# An antibody Fv against a PepSY domain-containing protein

Target, a PepSY domain-containing protein: MATQKEVLENLVNQDEVLYWAHKNGVNLEAFSGGFYVDHEWQVNIDTEGKIVSVERRLDEPREL

Starting Fv, numbered sequentially along each chain: VH: DVHLQESGPGLVKPSQSLSLTCYVTGYSDTDLYYETWIRQFPGNKLEWMGYIITENIIDYNPSLKNRISITRDTSKNQFFLKLNSVTAEDTASYYCAARLVDPYVYMAYWGQGTTLTVSS VL: QIVLTQSPAIMSASPGEKVTLTCSASSTVSSYPLYWYQQKPGSSPKLWIYSTSNLASGVPARFSGSGSGTSYSLTISSLEAEDGASYFCHQSYSGRWTFGGGTKLEIK

Modelled complex:
């Protein structure tokens, strides 16, 4: 089974992210540069809607 | 089969807001749609205005983003356009549309359009 | 910035003639499928050709589409009176829609 990160890294554009998330019941939260996926992954999308990177979400506060 | 119908006031005075409703029937429970507003100016130019999918997945034409709001009613198959501070340049036919979110299939459904005139 | 350019804005032709409408895309949008809409006065635009060359349901076989890269065309092999309409090229990417300025085809 592919990991969620591996799935996201093989998607090409915003339509594929939305379709995949909807069909799989995955949480999406939009921001100006893309989507957060299940509060864990940041999918960055360019102005033409193409995925440019998938990163661990870094803007979530960590316990200190 | 998806069907869309626009409803609105037809006439708005300069500096006021226009508000339009799109009534939708025939959505599949298993599908997701870009719920979209497009306008067509005198002289036939078409302009994409924006879309909403959920309350927090929204995108606007950058030329309009300071004036536009697109919302939806999740309990009714309706979505809405509000455009603030209108001028005569906003006189157009306004269409609502729904485009299927599907990377393999292009499907788009259009309403009949409604003409909105901005005049004193 | 995505720009679709259609020229001329108005074209006239007689029934039976072969007609070709053109659409130029900026290089930044050439990777997305290109679509054509037909619109008659008083009606909403209707999808006519999808993914460059595929006819939408109910579109007569005299229509065809072709192109690649930044250059696309819609061809009518033998014009009929009912083909008088405006034709728009169109791309959709991530829900955003871009339209060409349209060519109005008038029947002589």

Every structure and binding outcome described here was predicted by computation, and none was measured.

## The loops facing target D15, F35 and E48

The first step combined heavy N56A, I57Q and P103R with light G95R, and was strongly disfavored by the calculation. In the starting design, heavy I57 had rested on target F35 and heavy P103 on target E16 and Y19, while heavy N56 and light G95 only grazed the target. The variant could not be placed reliably, so the damage could not be traced to one mutation. The starting design remained the parent sequence.

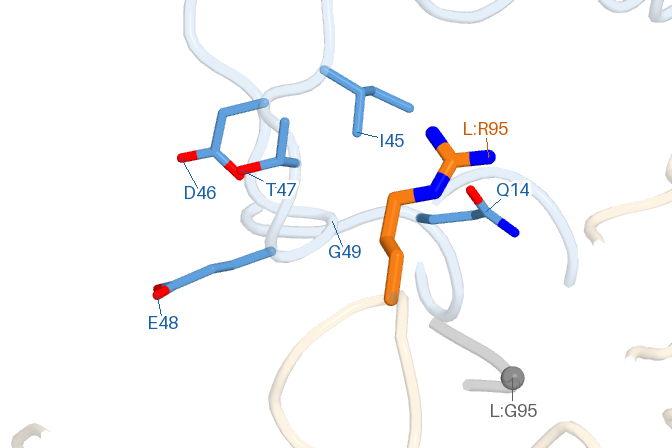
Light G95R laid onto the parent pose near target Q14 and I45 to G49, with the old side chain gray, the new one orange and target residues blue. Here and below, any dashes link polar atoms that lie close in one sampled model; the text goes by what most predictions agree on, which may be fewer bonds.

Heavy Y34F, in CDR-H1, was predicted to bind far worse. The tyrosine had hydrogen-bonded to target D15 and lain against target D15 and L18, whereas phenylalanine kept only the L18 contact. Heavy I57 also left target F35, and new contacts from heavy Y104 and light S94 did not compensate. Since the mutation removed only a hydroxyl, its bond to the target carboxylate was probably important.

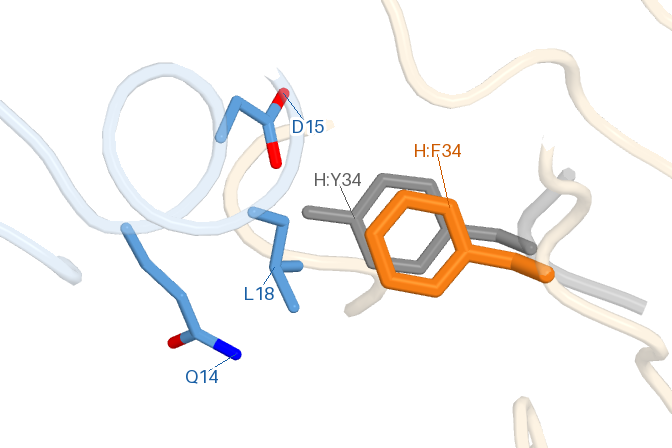
Heavy Y34F beside target Q14, D15 and L18.

Light Y32K, in CDR-L1, left predicted binding about the same and was not kept. The tyrosine had bonded to the backbone of target E48 and leaned on target E48 and K50. Lysine retained only the packing against E48. Its positive charge near that acidic residue may have offset the losses, although no salt bridge appeared.

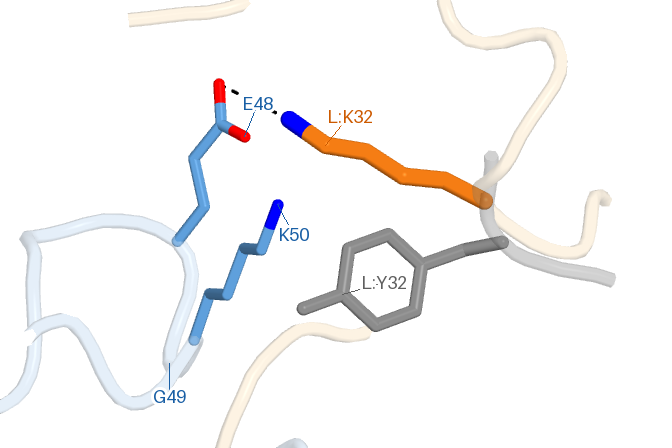
Light Y32K beside target E48, G49 and K50.

Heavy N56L and V101I, together with light Y93A, were favored by the calculation, and all three entered the parent sequence. Heavy I101, in CDR-H3, met target L18 as valine had, and its extra carbon may have filled that hydrophobic contact more fully. Heavy L56 had no lasting contact, and light A93 gave up most of the tyrosine's contact with target E48. Light Y32 moved its hydrogen bond from target E48 to N13, while light S94 lost one to target G49. No single mutation could be credited.

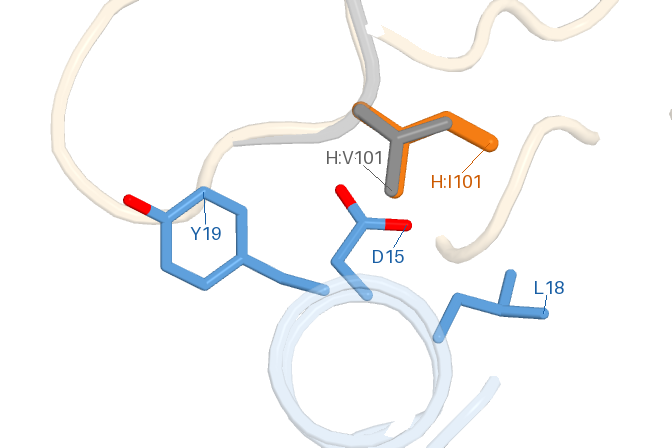
Heavy V101I among target D15, L18 and Y19.

Changing the same positions again, with heavy L56S and I101V and light A93S, gave a design predicted to bind much worse. Valine still met target L18, heavy S56 brushed target A30, and light S93 touched target E48. However, the Fv shifted, separating heavy D102 from target Y19 and breaking the hydrogen bonds from light Y32 to target N13 and from light S94 to target Q14. These indirect losses may explain the result.

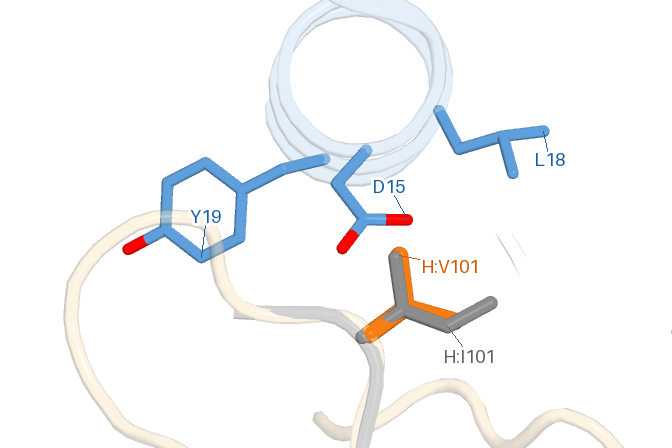
Heavy I101V among target D15, L18 and Y19.

## The target helix at L18, Y19 and H22

Heavy I101H and Y104F with light Y32L were strongly disfavored, and no dependable complex emerged. Histidine put a polar ring where heavy I101 had met target L18, and leucine lacked the hydroxyl that light Y32 could offer target N13. Heavy Y104 had only skimmed target Y19. Either of the first two changes in chemistry could have been costly, but this step did not separate them.

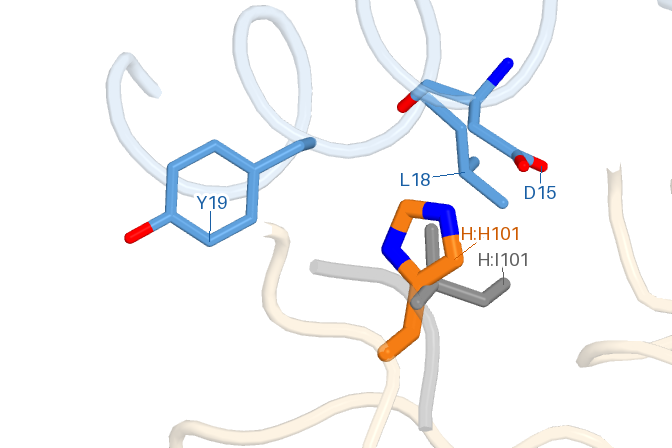
Heavy I101H with target D15, L18 and Y19.

The next step, heavy Y34G, I53L and D102E, was predicted to bind far worse and left the binding mode uncertain. Glycine removed the side chain that had bonded to target Q14 and D15 and covered target L18. Given the result of heavy Y34F, this was the likeliest cause. The milder mutations could also have contributed, since heavy I53 had touched target L18 and heavy D102 had touched target Y19.

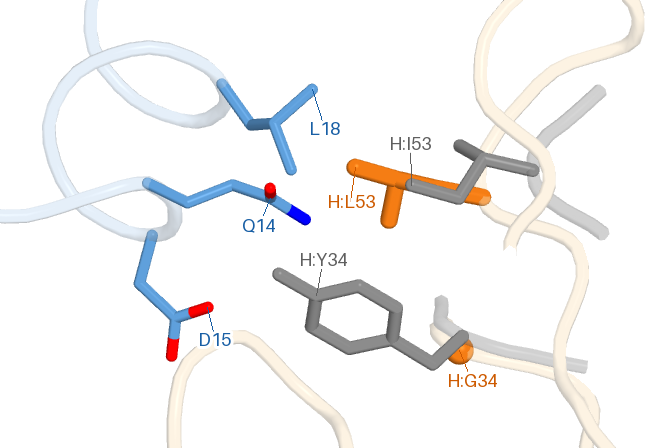
Heavy Y34G and I53L laid onto the parent pose near target Q14, D15 and L18.

Heavy L32T and D102I with light V29Q were also strongly disfavored. In the parent sequence, heavy L32 had rested against target H22 and heavy D102 against target Y19, while light V29 had no persistent partner. The mutations made one helix contact smaller and more polar and the other hydrophobic. Without a trustworthy structure, their separate effects stayed unknown.

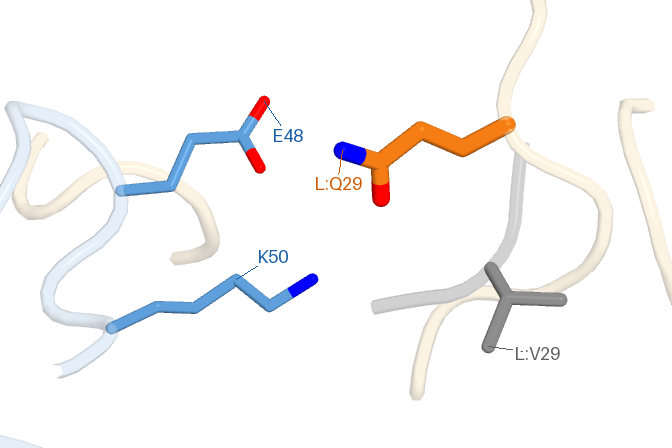
Light V29Q laid onto the parent pose near target E48 and K50.

## The edges at CDR-L3 and CDR-H1

Light S92D, in CDR-L3, was predicted to bind better and was carried forward. Neither serine nor aspartate made a stable contact with the target. Light Y32, however, exchanged its hydrogen bond to target N13 for one to the backbone of target E48, and packed against that residue again. The aspartate may therefore have acted indirectly, by influencing how the light loops sat.

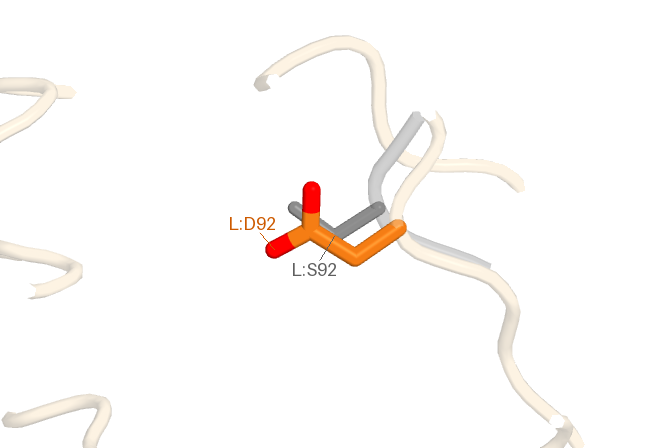
Light S92D, with no target residue close enough to be drawn.

Heavy T30D made no appreciable difference to the prediction, so the parent sequence stood. The hydrogen bonds to target H22 and K23 came from this residue's backbone and survived the mutation. Aspartate added a salt bridge to target K23, but such a pair may gain little when both charges are otherwise well solvated.

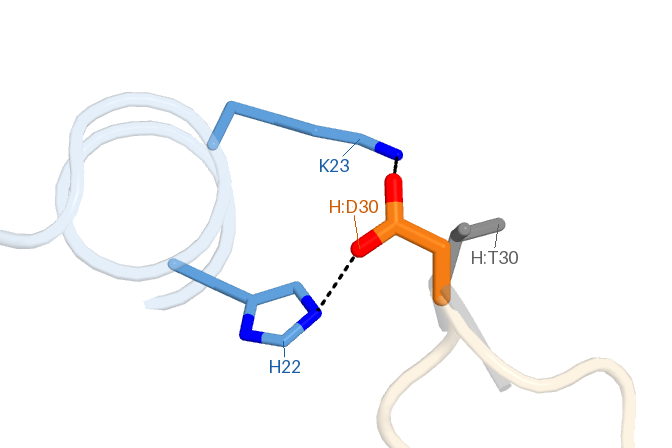
Heavy T30D beside target H22 and K23.

## The polar patch at target Q14 and D15

Heavy L32N, Y51H and Y104M with light S94K were predicted to bind much worse. Heavy N32 still met target H22, but heavy H51 lost the tyrosine's hydrogen bond to target Q14, and heavy M104 lost the contact with target Y19. Light K94 lay against target Q14 and G49 without the former backbone bond to Q14. The Fv also moved, and light Y32 lost a bond to target G49. The weakened network around target Q14 was a plausible cause, though not an isolated one.

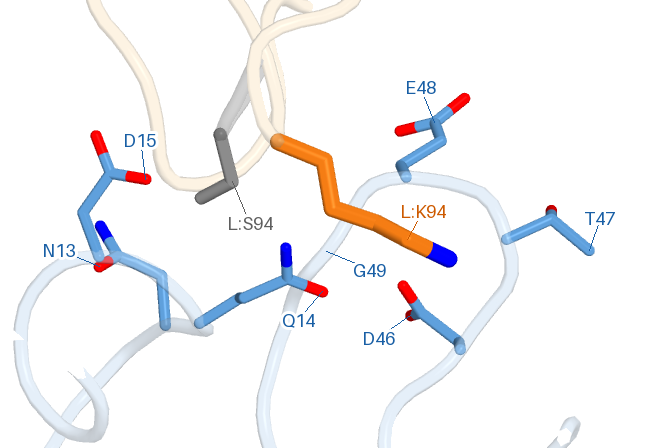
Light S94K near target N13 to D15 and D46 to G49.

Heavy R99H, in CDR-H3, was disfavored by the calculation. Arginine had formed a salt bridge with target D15, whereas the shorter, mostly neutral histidine made no lasting contact. Heavy Y34 also lost its packing against target L18, heavy I101 against target Y19, and light Y32 against target N13. A new bond from light R96 to the backbone of target T47 did not make up the difference, suggesting that target D15 was best served by a long, positive partner.

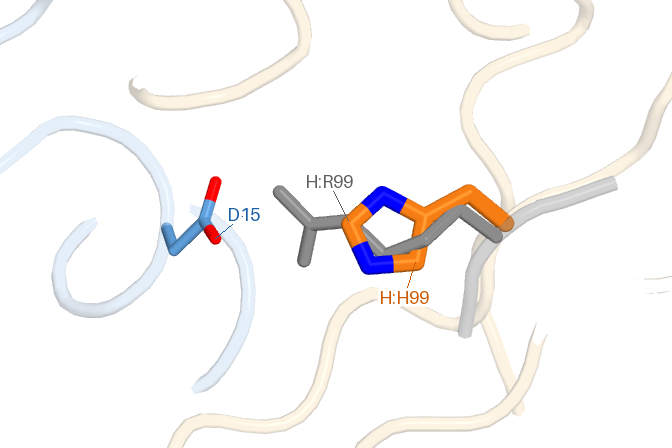
Heavy R99H beside target D15.

With heavy Y34L, the design was predicted to bind far worse. Leucine kept neither the hydrogen bonds to target Q14 and D15 nor the packing against target D15 and L18. Light Y32 lost its packing against target E48, while light R96 again bonded to target T47. Together with the phenylalanine result, this suggested that hydrophobic bulk could not replace a ring carrying a hydroxyl.

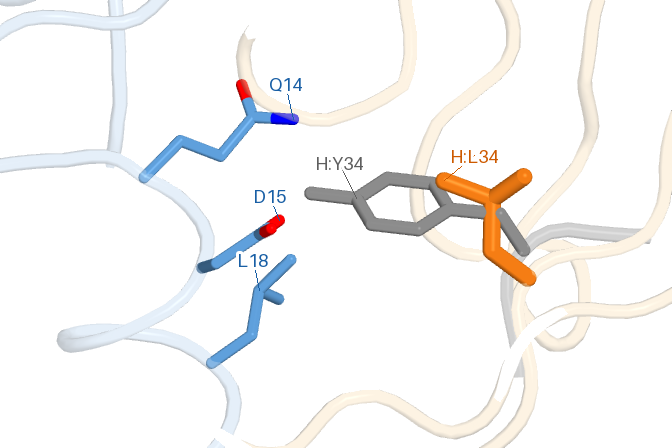
Heavy Y34L beside target Q14, D15 and L18.

## The heavy loops around target Y19, K23 and F35

Heavy D31L, I101Y and D102P were strongly disfavored, and the variant had no reliable placement. Leucine removed the charge with which heavy D31 had paired with target K23. Tyrosine may have been too large where heavy I101 had fitted against target D15, L18 and Y19, and proline may have distorted the loop beside target Y19. None of these explanations was tested alone.

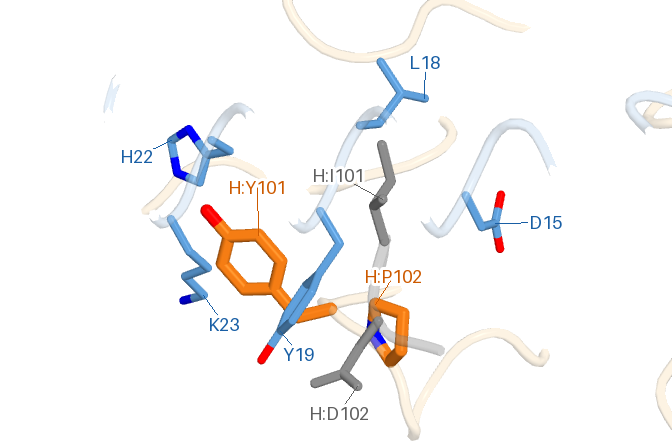
Heavy I101Y and D102P laid onto the parent pose near target D15, L18, Y19, H22 and K23.

Combining heavy D31W and Y104F with light R96Q gave much worse predicted binding, again without a convincing complex. Tryptophan could not preserve the salt bridge to target K23. Heavy Y104 had lain against target Y19, and light R96 had only skirted target T47 to G49. Both steps that removed heavy D31 fared badly, hinting that its charge mattered, but each carried other mutations.

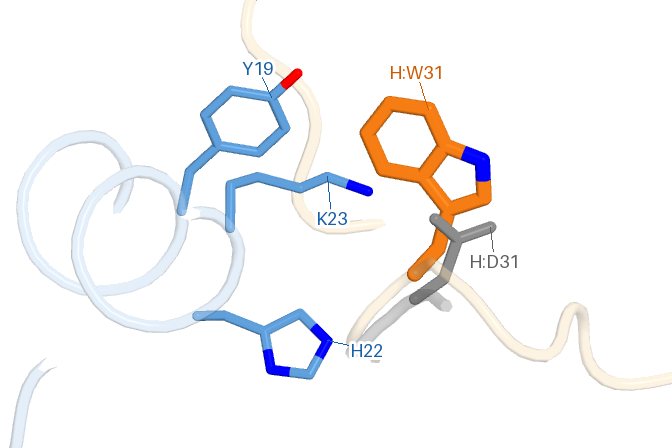
Heavy D31W laid onto the parent pose near target Y19, H22 and K23.

Heavy D29E, T30D and I57A with light L34I were favored, and all four joined the parent sequence. Heavy I57 had touched target A30 and F35. Alanine kept the F35 contact, and neighboring heavy L56 now settled against target L28 and F35, perhaps because the smaller residue gave it access to this hydrophobic patch. Heavy D30 kept the backbone bonds to target H22 and K23, while heavy E29 and light I34, like their predecessors, made no regular contact. The gain could be assigned only to the group.

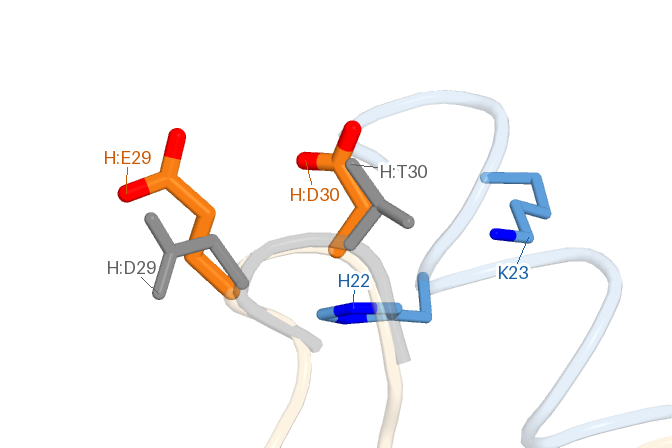
Heavy T30D and D29E near target H22 and K23.

Heavy I101K was predicted to bind far worse and was discarded. Isoleucine had sat against target D15 and L18, and with lysine no credible arrangement of the complex was found. Although the acidic target D15 was close, burying a charge beside target L18 and near heavy R99 probably cost more than any attraction could repay.

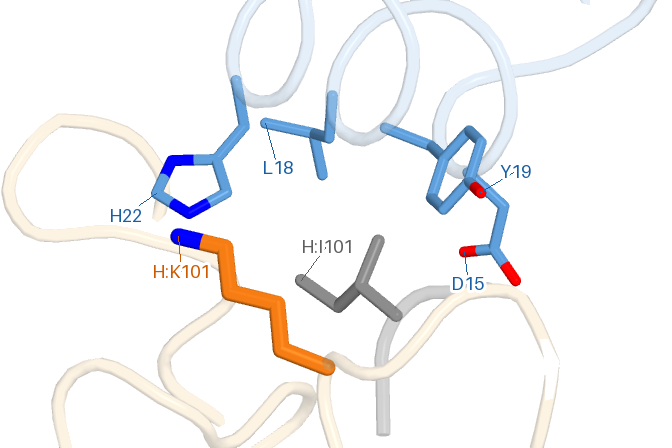
Heavy I101K with target D15, L18, Y19 and H22.

## The whole interface

The best design overall was: VH: DVHLQESGPGLVKPSQSLSLTCYVTGYSEDDLYYETWIRQFPGNKLEWMGYIITELAIDYNPSLKNRISITRDTSKNQFFLKLNSVTAEDTASYYCAARLIDPYVYMAYWGQGTTLTVSS VL: QIVLTQSPAIMSASPGEKVTLTCSASSTVSSYPIYWYQQKPGSSPKLWIYSTSNLASGVPARFSGSGSGTSYSLTISSLEAEDGASYFCHQDASGRWTFGGGTKLEIK

It carried heavy D29E, T30D, N56L, I57A and V101I and light L34I, S92D and Y93A. It was predicted to bind far better than the starting design, with a confidently modelled interface.

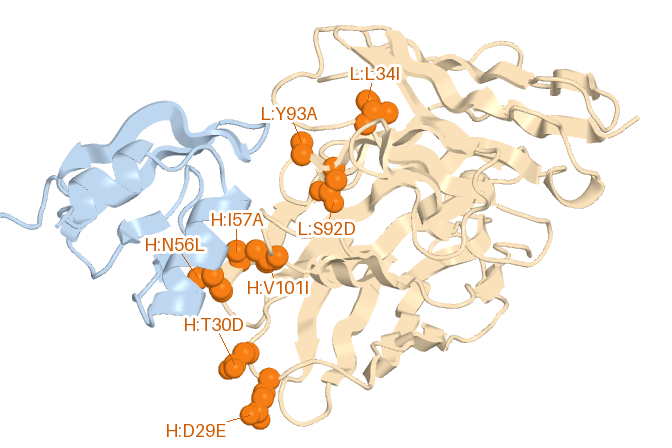
The whole final complex, with the target pale blue, the binder pale orange and side chains that differ from the start as orange spheres.

The predictions favored a binder that matched both the polar and the hydrophobic parts of the target helix. At target Q14 and D15, single mutations gave the clearest support to tyrosine at heavy 34 and arginine at heavy 99, with heavy Y51 and the backbone of light S94 completing the network. Beside target L18, they favored a branched aliphatic residue at heavy 101, isoleucine in the best design, alongside heavy I53.

Evidence further along the helix came mostly from combined mutations. The favored designs kept heavy D102, P103 and Y104 around target Y19, leucine at heavy 32 against target H22, and aspartate at heavy 31 opposite target K23. On the strand patch at target L28 and F35, the best design paired leucine at heavy 56 with a small residue at heavy 57. Near target E48, light 32 accepted tyrosine or lysine, and aspartate at light 92 helped without a direct contact.

The predictions argued against removing the hydroxyl of heavy Y34, giving up the salt bridge from heavy R99, or placing a positive charge at heavy 101. Less certainly, they also disfavored rings at heavy 101, loss of the acid at heavy 31, and mutations that stripped hydrogen bonds from target Q14.